Mutations in a minibinder against a GNAT family acetyltransferase

A tyrosine on a strand of the target, a GNAT family acetyltransferase from Hyphomicrobiales, marked the binding site, forming a nonpolar patch with nearby proline, isoleucine and leucine residues. The 66-residue starting binder laid its second helix across this patch and reached the charged residues around it. All structures and binding effects described here came from computation rather than measurement.

Target sequence: MSADITIRKAEADHAREVEACARAAYEKFVPLIGREPAPMVADFARQIARGIVEIAVDPAGRVAGFMVRYPRGAHLHIENLAIHPAFQGQGLGTRLLRRAEDTARELGLTTLELYTNAKMSEALAFYPARGFVEIDRRWEAGFDRVYFRKDLPDRTS

Starting binder: MLTNLAPKTEEELEEEEKEAKAFAEEIKAAGDPKRAKLVYELVLGAALYLFENPEKASKDENARLV

Computed backbone of the complex, before any changes:
């Protein structure tokens, strides 16, 4: 269950399982987009080596989900967020987002930003439900992209 | 202080490293070594990643899907 899952920095020996998680999570979008989405086929070993990947792992060590995120300018950029289909419906995406908010605050950043493909209907519902607002739509590199931003509230009481 | 642009040359990457070290030392001197470590590692890791993937440094070239 989600309560037994921990979120931690990915290490080199997680690379193959992160890749498998990404392929499982994104394969359903290939027919909708007409090609493999970039986050499905990224160089995860390189991203892990650069320290920009967090994973959600169960007690058996299986990767239930992951996020690729890093500072870019004045915001924390979320490049990839995926939950393995076997672990969906347990609130793990929200937990990874909360970790990203904490990371942004630790870096002194006050915003999260991302974009997604307009055909990713689940993402288009997921992010607004969690306080993101749509700030732009662009046709870029053959993709119809929707840009989201979330301003983080001050954590002082 | 964090830079607002990813480095495009090895010289710019070296400057980003020096700035990240200086910022991390200020945070450590202020008594927050855990935050100092996070800042140093993640900022430098991101700079290296964007240096190696320059198309991702451009707002027009960033691709992301759920």
């Amino acid at each position: 269950m989600s309560a037994d899952i921990t979120i931690r920095k990915a290490e080199a020996d997680h690379a193959r399982e992160v890749e498998a998680c990404a392929r499982a999570a994104y394969e359903k979008f290939v027919p909708l987009i007409g090609r493999e989405p970039a986050p499905m086929v990224a160089d995860f070993a390189r991203q892990i080596a650069r320290g920009i990947v967090e994973i959600a792992v169960d007690p058996a060590g299986r990767v239930a989900g992951f996020m690729v995120r890093y500072p870019r300018g004045a915001h924390l950029h979320i490049e990839n967020l995926a939950i393995h289909p076997a672990f969906q419906g347990q609130g793990l995406g929200t937990r990874l987002l909360r970790r990203a908010e904490d990371t942004a605050r630790e870096l002194g950043l006050t915003t999260l930003e991302l974009y997604t493909n307009a055909k990713m209907s689940e993402a288009l519902a997921f992010y607004p439900a969690r306080g993101f607002v749509e700030i732009d739509r662009r046709w870029e590199a053959g993709f119809d992209r929707v840009y989201f931003r979330k301003d983080l509230p001050d954590r002082t009481s | 202080m964090l830079t607002n642009l990813a480095p495009k040359t090895e010289e710019e990457l070296e400057e980003e490293e020096k700035e990240a070290k200086a910022f991390a030392e200020e945070i450590k001197a202020a008594g927050d070594p855990k935050r100092a470590k996070l800042v140093y590692e993640l900022v430098l890791g991101a700079a290296l990643y964007l240096f190696e993937n320059p198309e991702k440094a451009s707002k027009d070239e960033n691709a992301r899907l759920v």

Each candidate was made from, and compared with, the incumbent, the best design up to that point. Mutations always refer to the binder.

Candidate 1. Adding K56Y was predicted to make binding far weaker. Binder Lys56 had formed a salt bridge with target Glu79, which a neutral tyrosine could not reproduce. That loss may explain why no reliable complex emerged, and the starting design remained the incumbent.

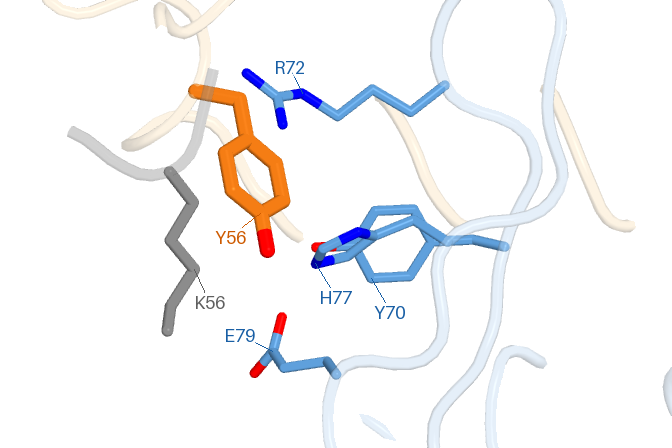
K56Y overlaid on the earlier pose, with the old side chain gray, the new one orange, and target Tyr70, Arg72, His77 and Glu79 blue. Only one of the repeated predictions is pictured each time, with dashes for its possible hydrogen bonds; the text follows the consensus of the predictions, so the two can differ.

Candidate 2. Relative to the incumbent, L2M, L42M and L65V made a far poorer predicted binder, with no dependable placement. Binder Leu42 had rested against target Ile52 and Pro71, whereas binder Leu2 and Leu65 made only glancing contact. A flexible methionine may have fitted the patch less well, although its effect was not isolated.

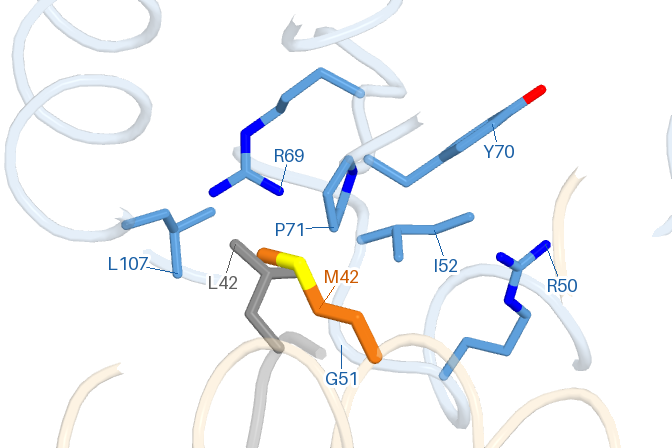
L42M among target Ile52, Arg69, Tyr70, Pro71 and Leu107.

Candidate 3. Per the model, D60Y, E61Y and L65T probably impaired recognition severely. Binder Asp60 and Glu61 had lacked steady partners, and Leu65 had only grazed target Tyr115. These contacts did not explain why the binder could no longer be placed with confidence.

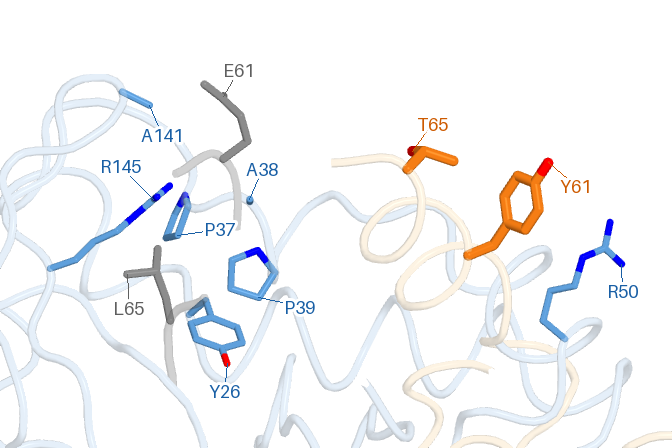
L65T and E61Y overlaid on the earlier pose, with target Pro37, Ala38, Pro39 and Arg145.

Candidate 4. For R35S, D60E and L65Y, the computed binding outlook was strongly negative, and the bound arrangement was uncertain. Binder Arg35 had lain against target Glu106 and hydrogen-bonded to its backbone. Serine was probably too short to do both, though the other mutations may have contributed.

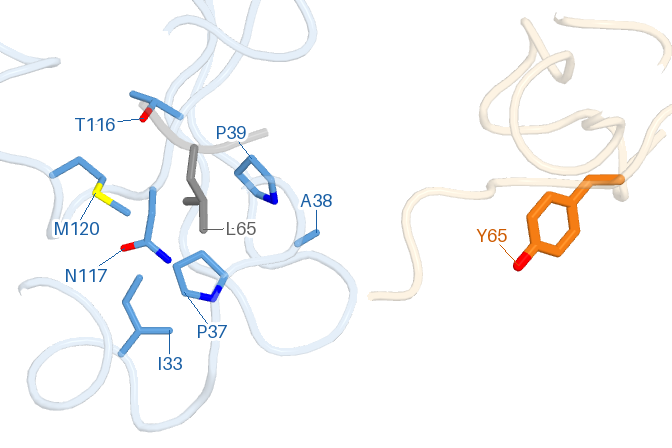
L65Y overlaid on the earlier pose, with target Ile33, Pro37, Ala38 and Thr116.

Candidate 5. The predicted verdict on L2F, L38D and A63L was essentially unchanged binding. In a shifted pose, binder Phe2 lay against target Pro71, Gly73 and Leu109, and binder Leu63 reached target Tyr147. However, target Glu106 lost its packing with binder position 38 and its hydrogen bond from Arg35, while binder Val39 left target Leu107. Gains and losses apparently cancelled, and the mutations were not kept.

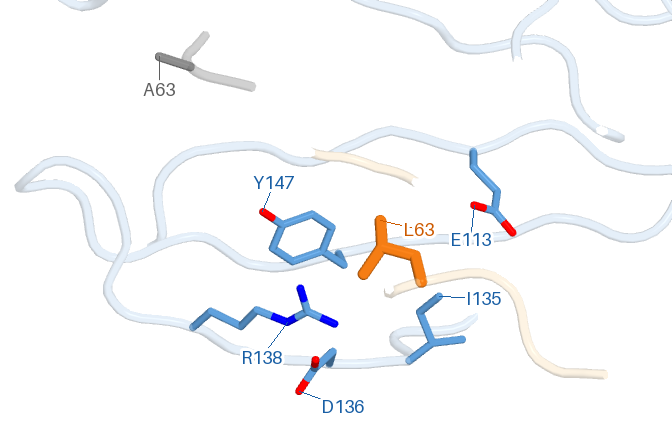
A63L with target Ile135, Arg138 and Tyr147, the old binder overlaid on the new pose.

Candidate 6. N62A was expected to weaken binding greatly. Binder Asn62 had been linked to target Tyr115 by a hydrogen bond involving the backbone, and the alanine variant gave no credible complex. Asparagine may have helped to position the fourth helix in this design.

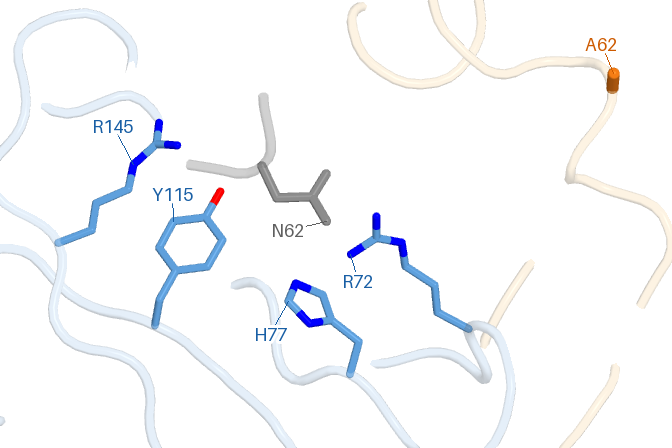
N62A overlaid on the earlier pose, with target Arg72, His77, Tyr115 and Arg145.

Candidate 7. Adding G45T, A46L and E52Y made modelled binding far weaker and left the pose unresolved. Binder Glu52 had formed salt bridges with target Arg46 and Arg50. Binder Ala46 had sat against target Tyr70 and Pro71, with binder Gly45 skimming target Arg50 and Ile52. Lost charge pairing and crowding beneath the helix were both plausible causes.

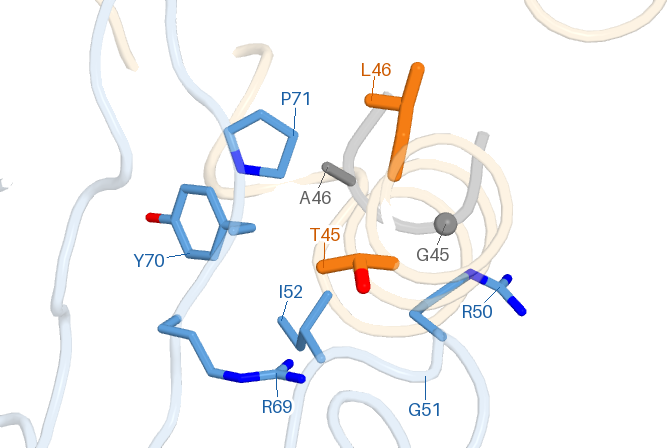
A46L and G45T overlaid on the earlier pose, with target Arg50, Ile52, Tyr70 and Pro71.

Candidate 8. Compared with the incumbent, V39A, K56R and K59L gave a much poorer predicted binder that could not be reliably positioned. Binder Val39 had contacted target Leu107, so alanine may have left that nonpolar surface underfilled. Arginine preserved the charge that had paired with target Glu79, and binder Lys59 had been peripheral, but the effects could not be separated.

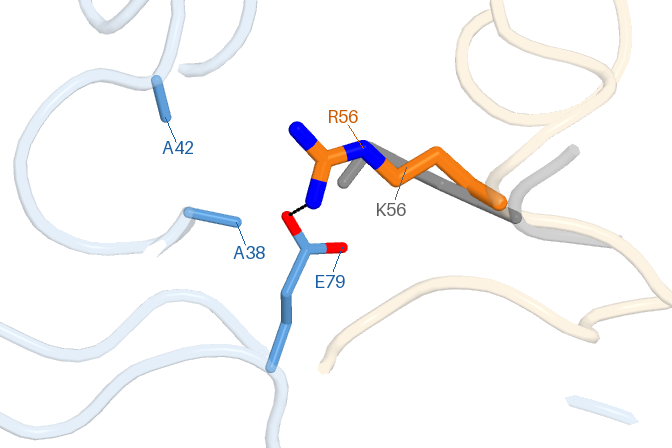
K56R with target Ala38, Ala42 and Glu79.

Candidate 9. According to the model, D60F, N62A and V66A probably impaired recognition greatly, leaving no trustworthy pose. Binder Asp60 and Val66 had made little or no contact. Replacing Asn62, the partner of target Tyr115, may have been sufficient, as in candidate 6.

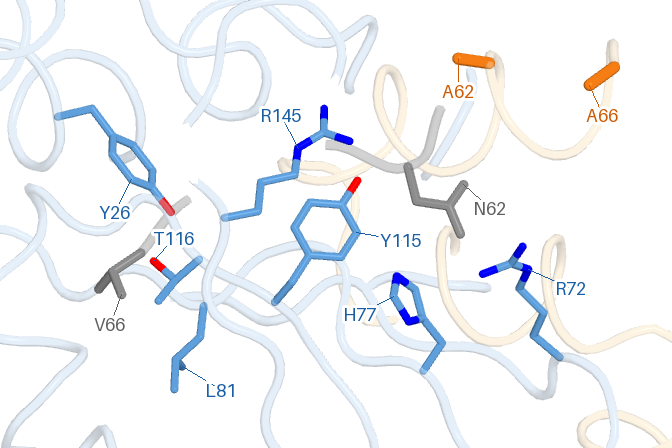
V66A and N62A overlaid on the earlier pose, with target Arg72, Tyr115, Thr116 and Arg145.

Candidate 10. With R35A, K59R and V66I, the predicted binding outlook was strongly negative, with no settled complex. Binder Lys59 and Val66 had only brushed the target. As in candidate 4, loss of the grip of binder Arg35 on target Glu106 was a likely but unisolated cause. The starting design was still the incumbent.

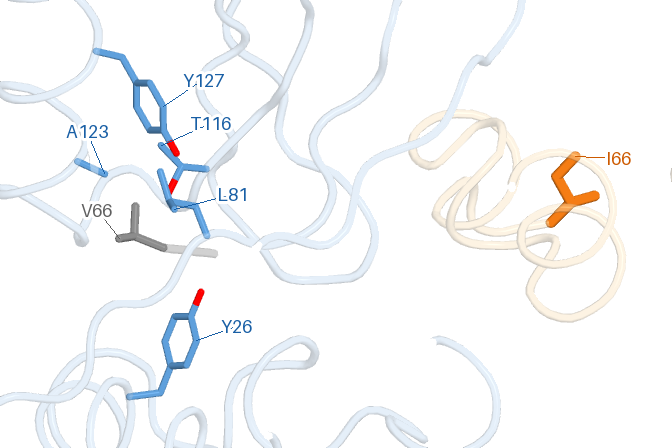
V66I overlaid on the earlier pose, with target Tyr26, Leu81, Thr116 and Tyr127.

Candidate 11. The computed verdict on V43Y, L50F and K56Y was improved binding. Binder Val43 had scarcely reached target Pro71 and Leu107, whereas Tyr43 packed against both, and binder Phe50 maintained contact with target Tyr70. Binder Tyr56 gave up the salt bridge to target Glu79, and binder Leu42 and Ala46 lost some packing. Because K56Y alone had fared badly, aromatic coverage of the patch was the likelier source of the gain. All three mutations passed into the new incumbent.

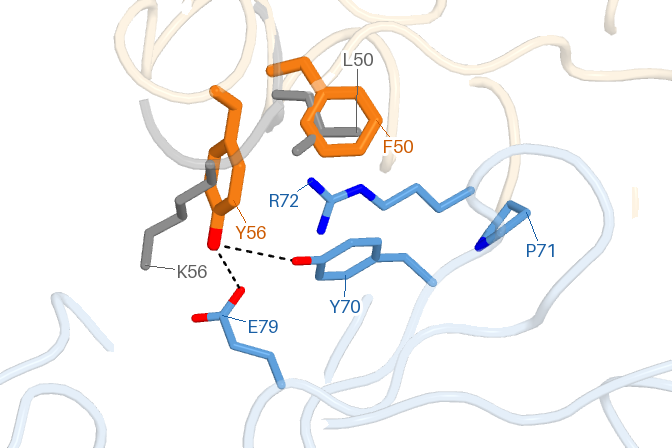
K56Y and L50F with target Tyr70, Pro71, Arg72 and Glu79.

Candidate 12. K59G, N62A and R64K were expected to weaken binding sharply. In the new incumbent, binder Asn62 only grazed target Arg72, and binder Lys59 and Arg64 had no steady partners. Such sparse contacts did not account for the loss of a reliable pose.

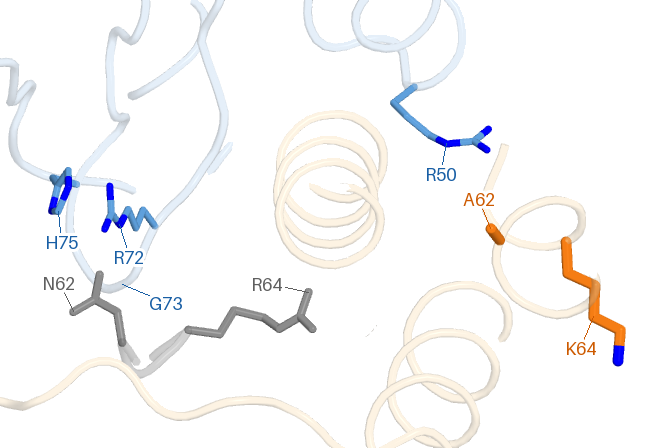
N62A and R64K overlaid on the earlier pose, with target Arg50, Arg72, Gly73 and His75.

Candidate 13. Adding N62A alone to this incumbent was predicted to make binding far weaker, again without a credible complex. Binder Asn62 no longer bonded to target Tyr115 here, so the loss of that bond could not be a general explanation for the mutation's cost.

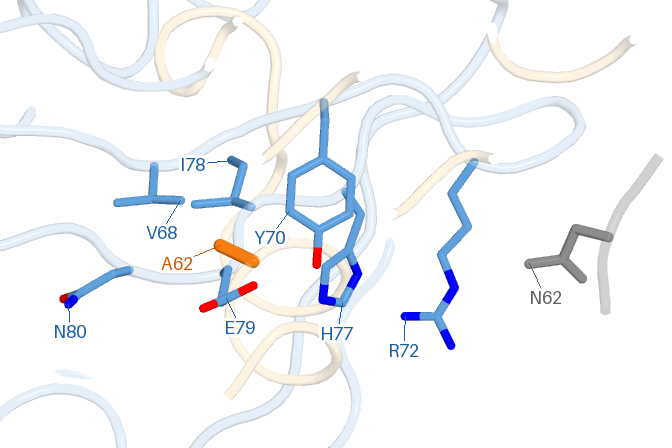
N62A overlaid on the earlier pose, with target Tyr70, Arg72, His77 and Glu79.

Candidate 14. Relative to the incumbent, L2F made a far poorer binder in the model, with no dependable placement. Binder Leu2 lay in a loop without lasting target contact, so the interface offered no explanation.

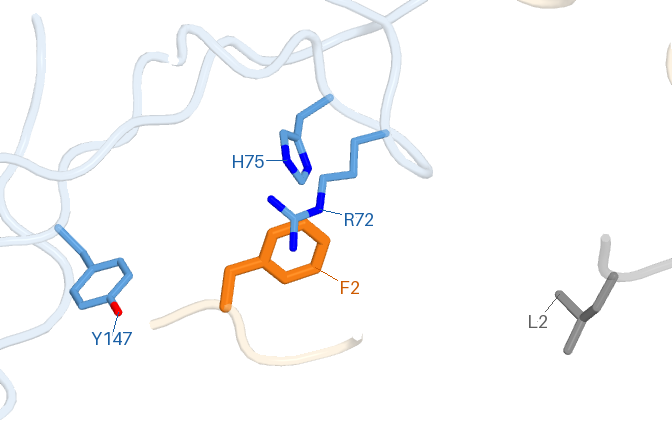
L2F overlaid on the earlier pose, with target Arg72, His75 and Tyr147.

Candidate 15. Per the model, L2F, E16F and N62A probably enhanced recognition. None of the new side chains held a steady target contact, but the pose shifted. Binder Leu5 met target Gly73, binder Leu42 met target Arg69, and binder Tyr43 hydrogen-bonded to the backbone of target Leu107. The benefit therefore appeared indirect. L2F and N62A had each fared badly alone, and E16F was never tested separately, so credit belonged to the combination, which became the incumbent.

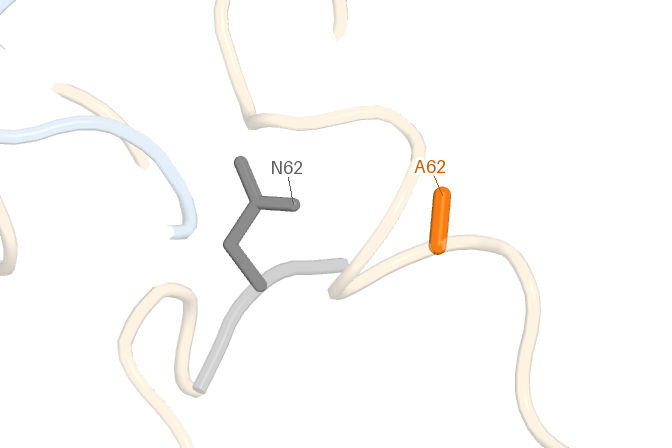
N62A with the old binder overlaid on the new pose and no target residue close enough to draw.

Candidate 16. For E41K, L42F and Y43F, the modelled binding outlook was strongly negative, and no convincing pose remained. Binder Glu41 had formed a salt bridge with target Lys9, which a lysine would tend to repel. Binder Phe43 lacked the hydroxyl that had presumably bonded to the backbone of target Leu107, and binder Phe42 may have been too bulky beside target Ile52, Arg69 and Leu107. Any of these could have contributed.

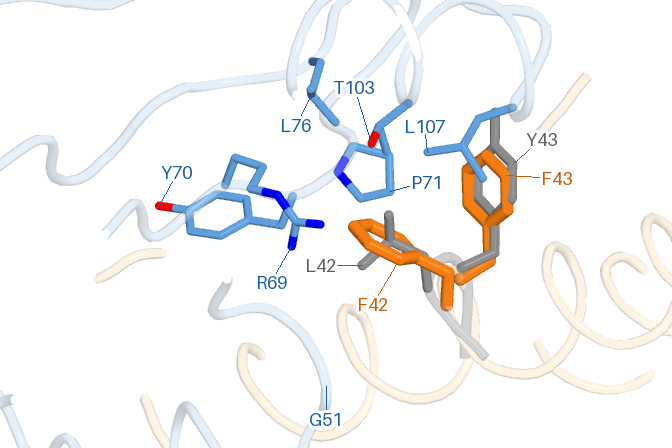
L42F and Y43F with target Arg69, Tyr70, Pro71 and Leu107.

Candidate 17. The predicted verdict on K59G was improved binding. Binder Lys59 had come to lie near the like-charged target Arg138, whereas glycine merely brushed target Arg72. As the pose shifted, binder Glu61 gained a salt bridge to target Arg72 and a hydrogen bond to target Tyr115, against which binder Ala62 also settled. Binder Tyr49 lost its packing against target Glu79. Relief of repulsion, or a more flexible loop, may have let the fourth helix engage. The mutation was carried forward.

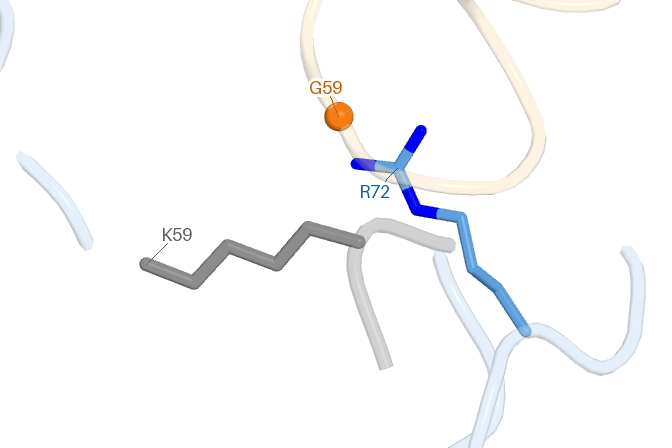
K59G with target Arg72, the old binder overlaid on the new pose.

Candidate 18. A6N was expected to weaken binding. Neither side chain at this loop position steadily touched the target, yet binder Ala62 lost its contacts with target Tyr115 and Arg145, and binder Leu65 left target Ala38. How the mutation loosened the opposite end of the chain was unclear, and it was not kept.

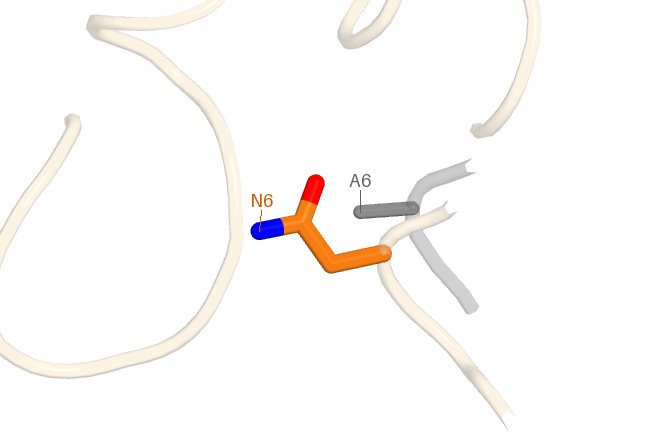
A6N, with no target residue close enough to draw.

Candidate 19. Adding V39W, F50Q and A62G made predicted binding far weaker. Binder Trp39 still met target Leu107, but binder Gln50 held target Tyr70 without Arg72, and binder Gly62 lost the packing against target Tyr115 and the backbone hydrogen bond to Arg145. In the shifted pose, binder Arg35 lost a salt bridge to target Glu106, and binder Leu42 left target Arg69 and Leu107. New packing by binder Ala46 and Tyr49 apparently did not compensate.

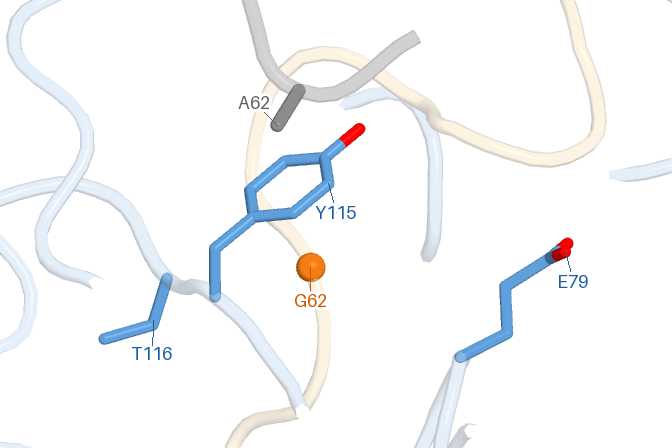
A62G with target Glu79, Tyr115 and Thr116, the old binder overlaid on the new pose.

Candidate 17 was the best design overall, carrying L2F, E16F, V43Y, L50F, K56Y, K59G and N62A. It had a confidently modelled interface and was predicted to bind far better than the starting design.

Final binder: MFTNLAPKTEEELEEFEKEAKAFAEEIKAAGDPKRAKLVYELYLGAALYFFENPEYASGDEAARLV

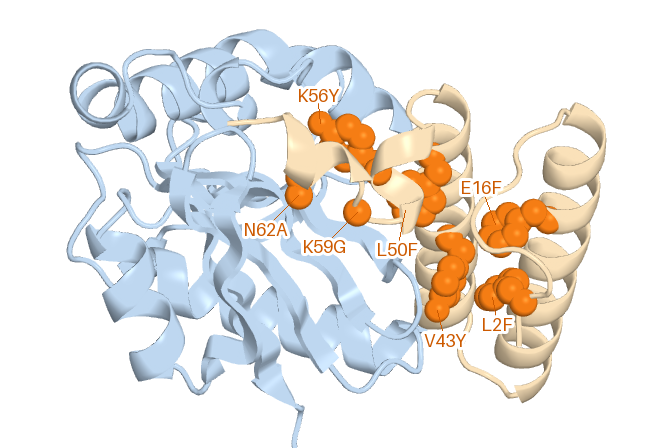
The whole final complex, with the target pale blue, the binder pale orange, and side chains that differ from the start as orange spheres.

The predictions favored a helix that covered target Ile52, Tyr70, Pro71 and Leu107 with nonpolar side chains of matched size. On the binder, these were aliphatic residues at 39 and 42, a small residue at 46, and aromatics at 43, 49 and 50. Tyrosine suited positions where packing could be combined with hydrogen bonding, as binder Tyr43 did with the backbone of target Leu107 and binder Tyr49 did with target Gln47 and Glu79.

Around this core, the favored design paired opposite charges: binder Arg35 with target Glu106, binder Glu41 with target Lys9, binder Glu52 with target Arg46 and Arg50, and binder Glu61 with target Arg72. In the final background, glycine was preferred to lysine at 59, with binder Glu61 and Ala62 engaging target Tyr115.

The predictions disfavored candidates that removed the charges at 35, 41 or 52, enlarged residues 45 and 46, or replaced Val39 or Leu42, although these mutations were only tested in groups. K56Y, L2F and N62A were each unfavorable alone yet present in the best design, so the predictions supported them only in combination.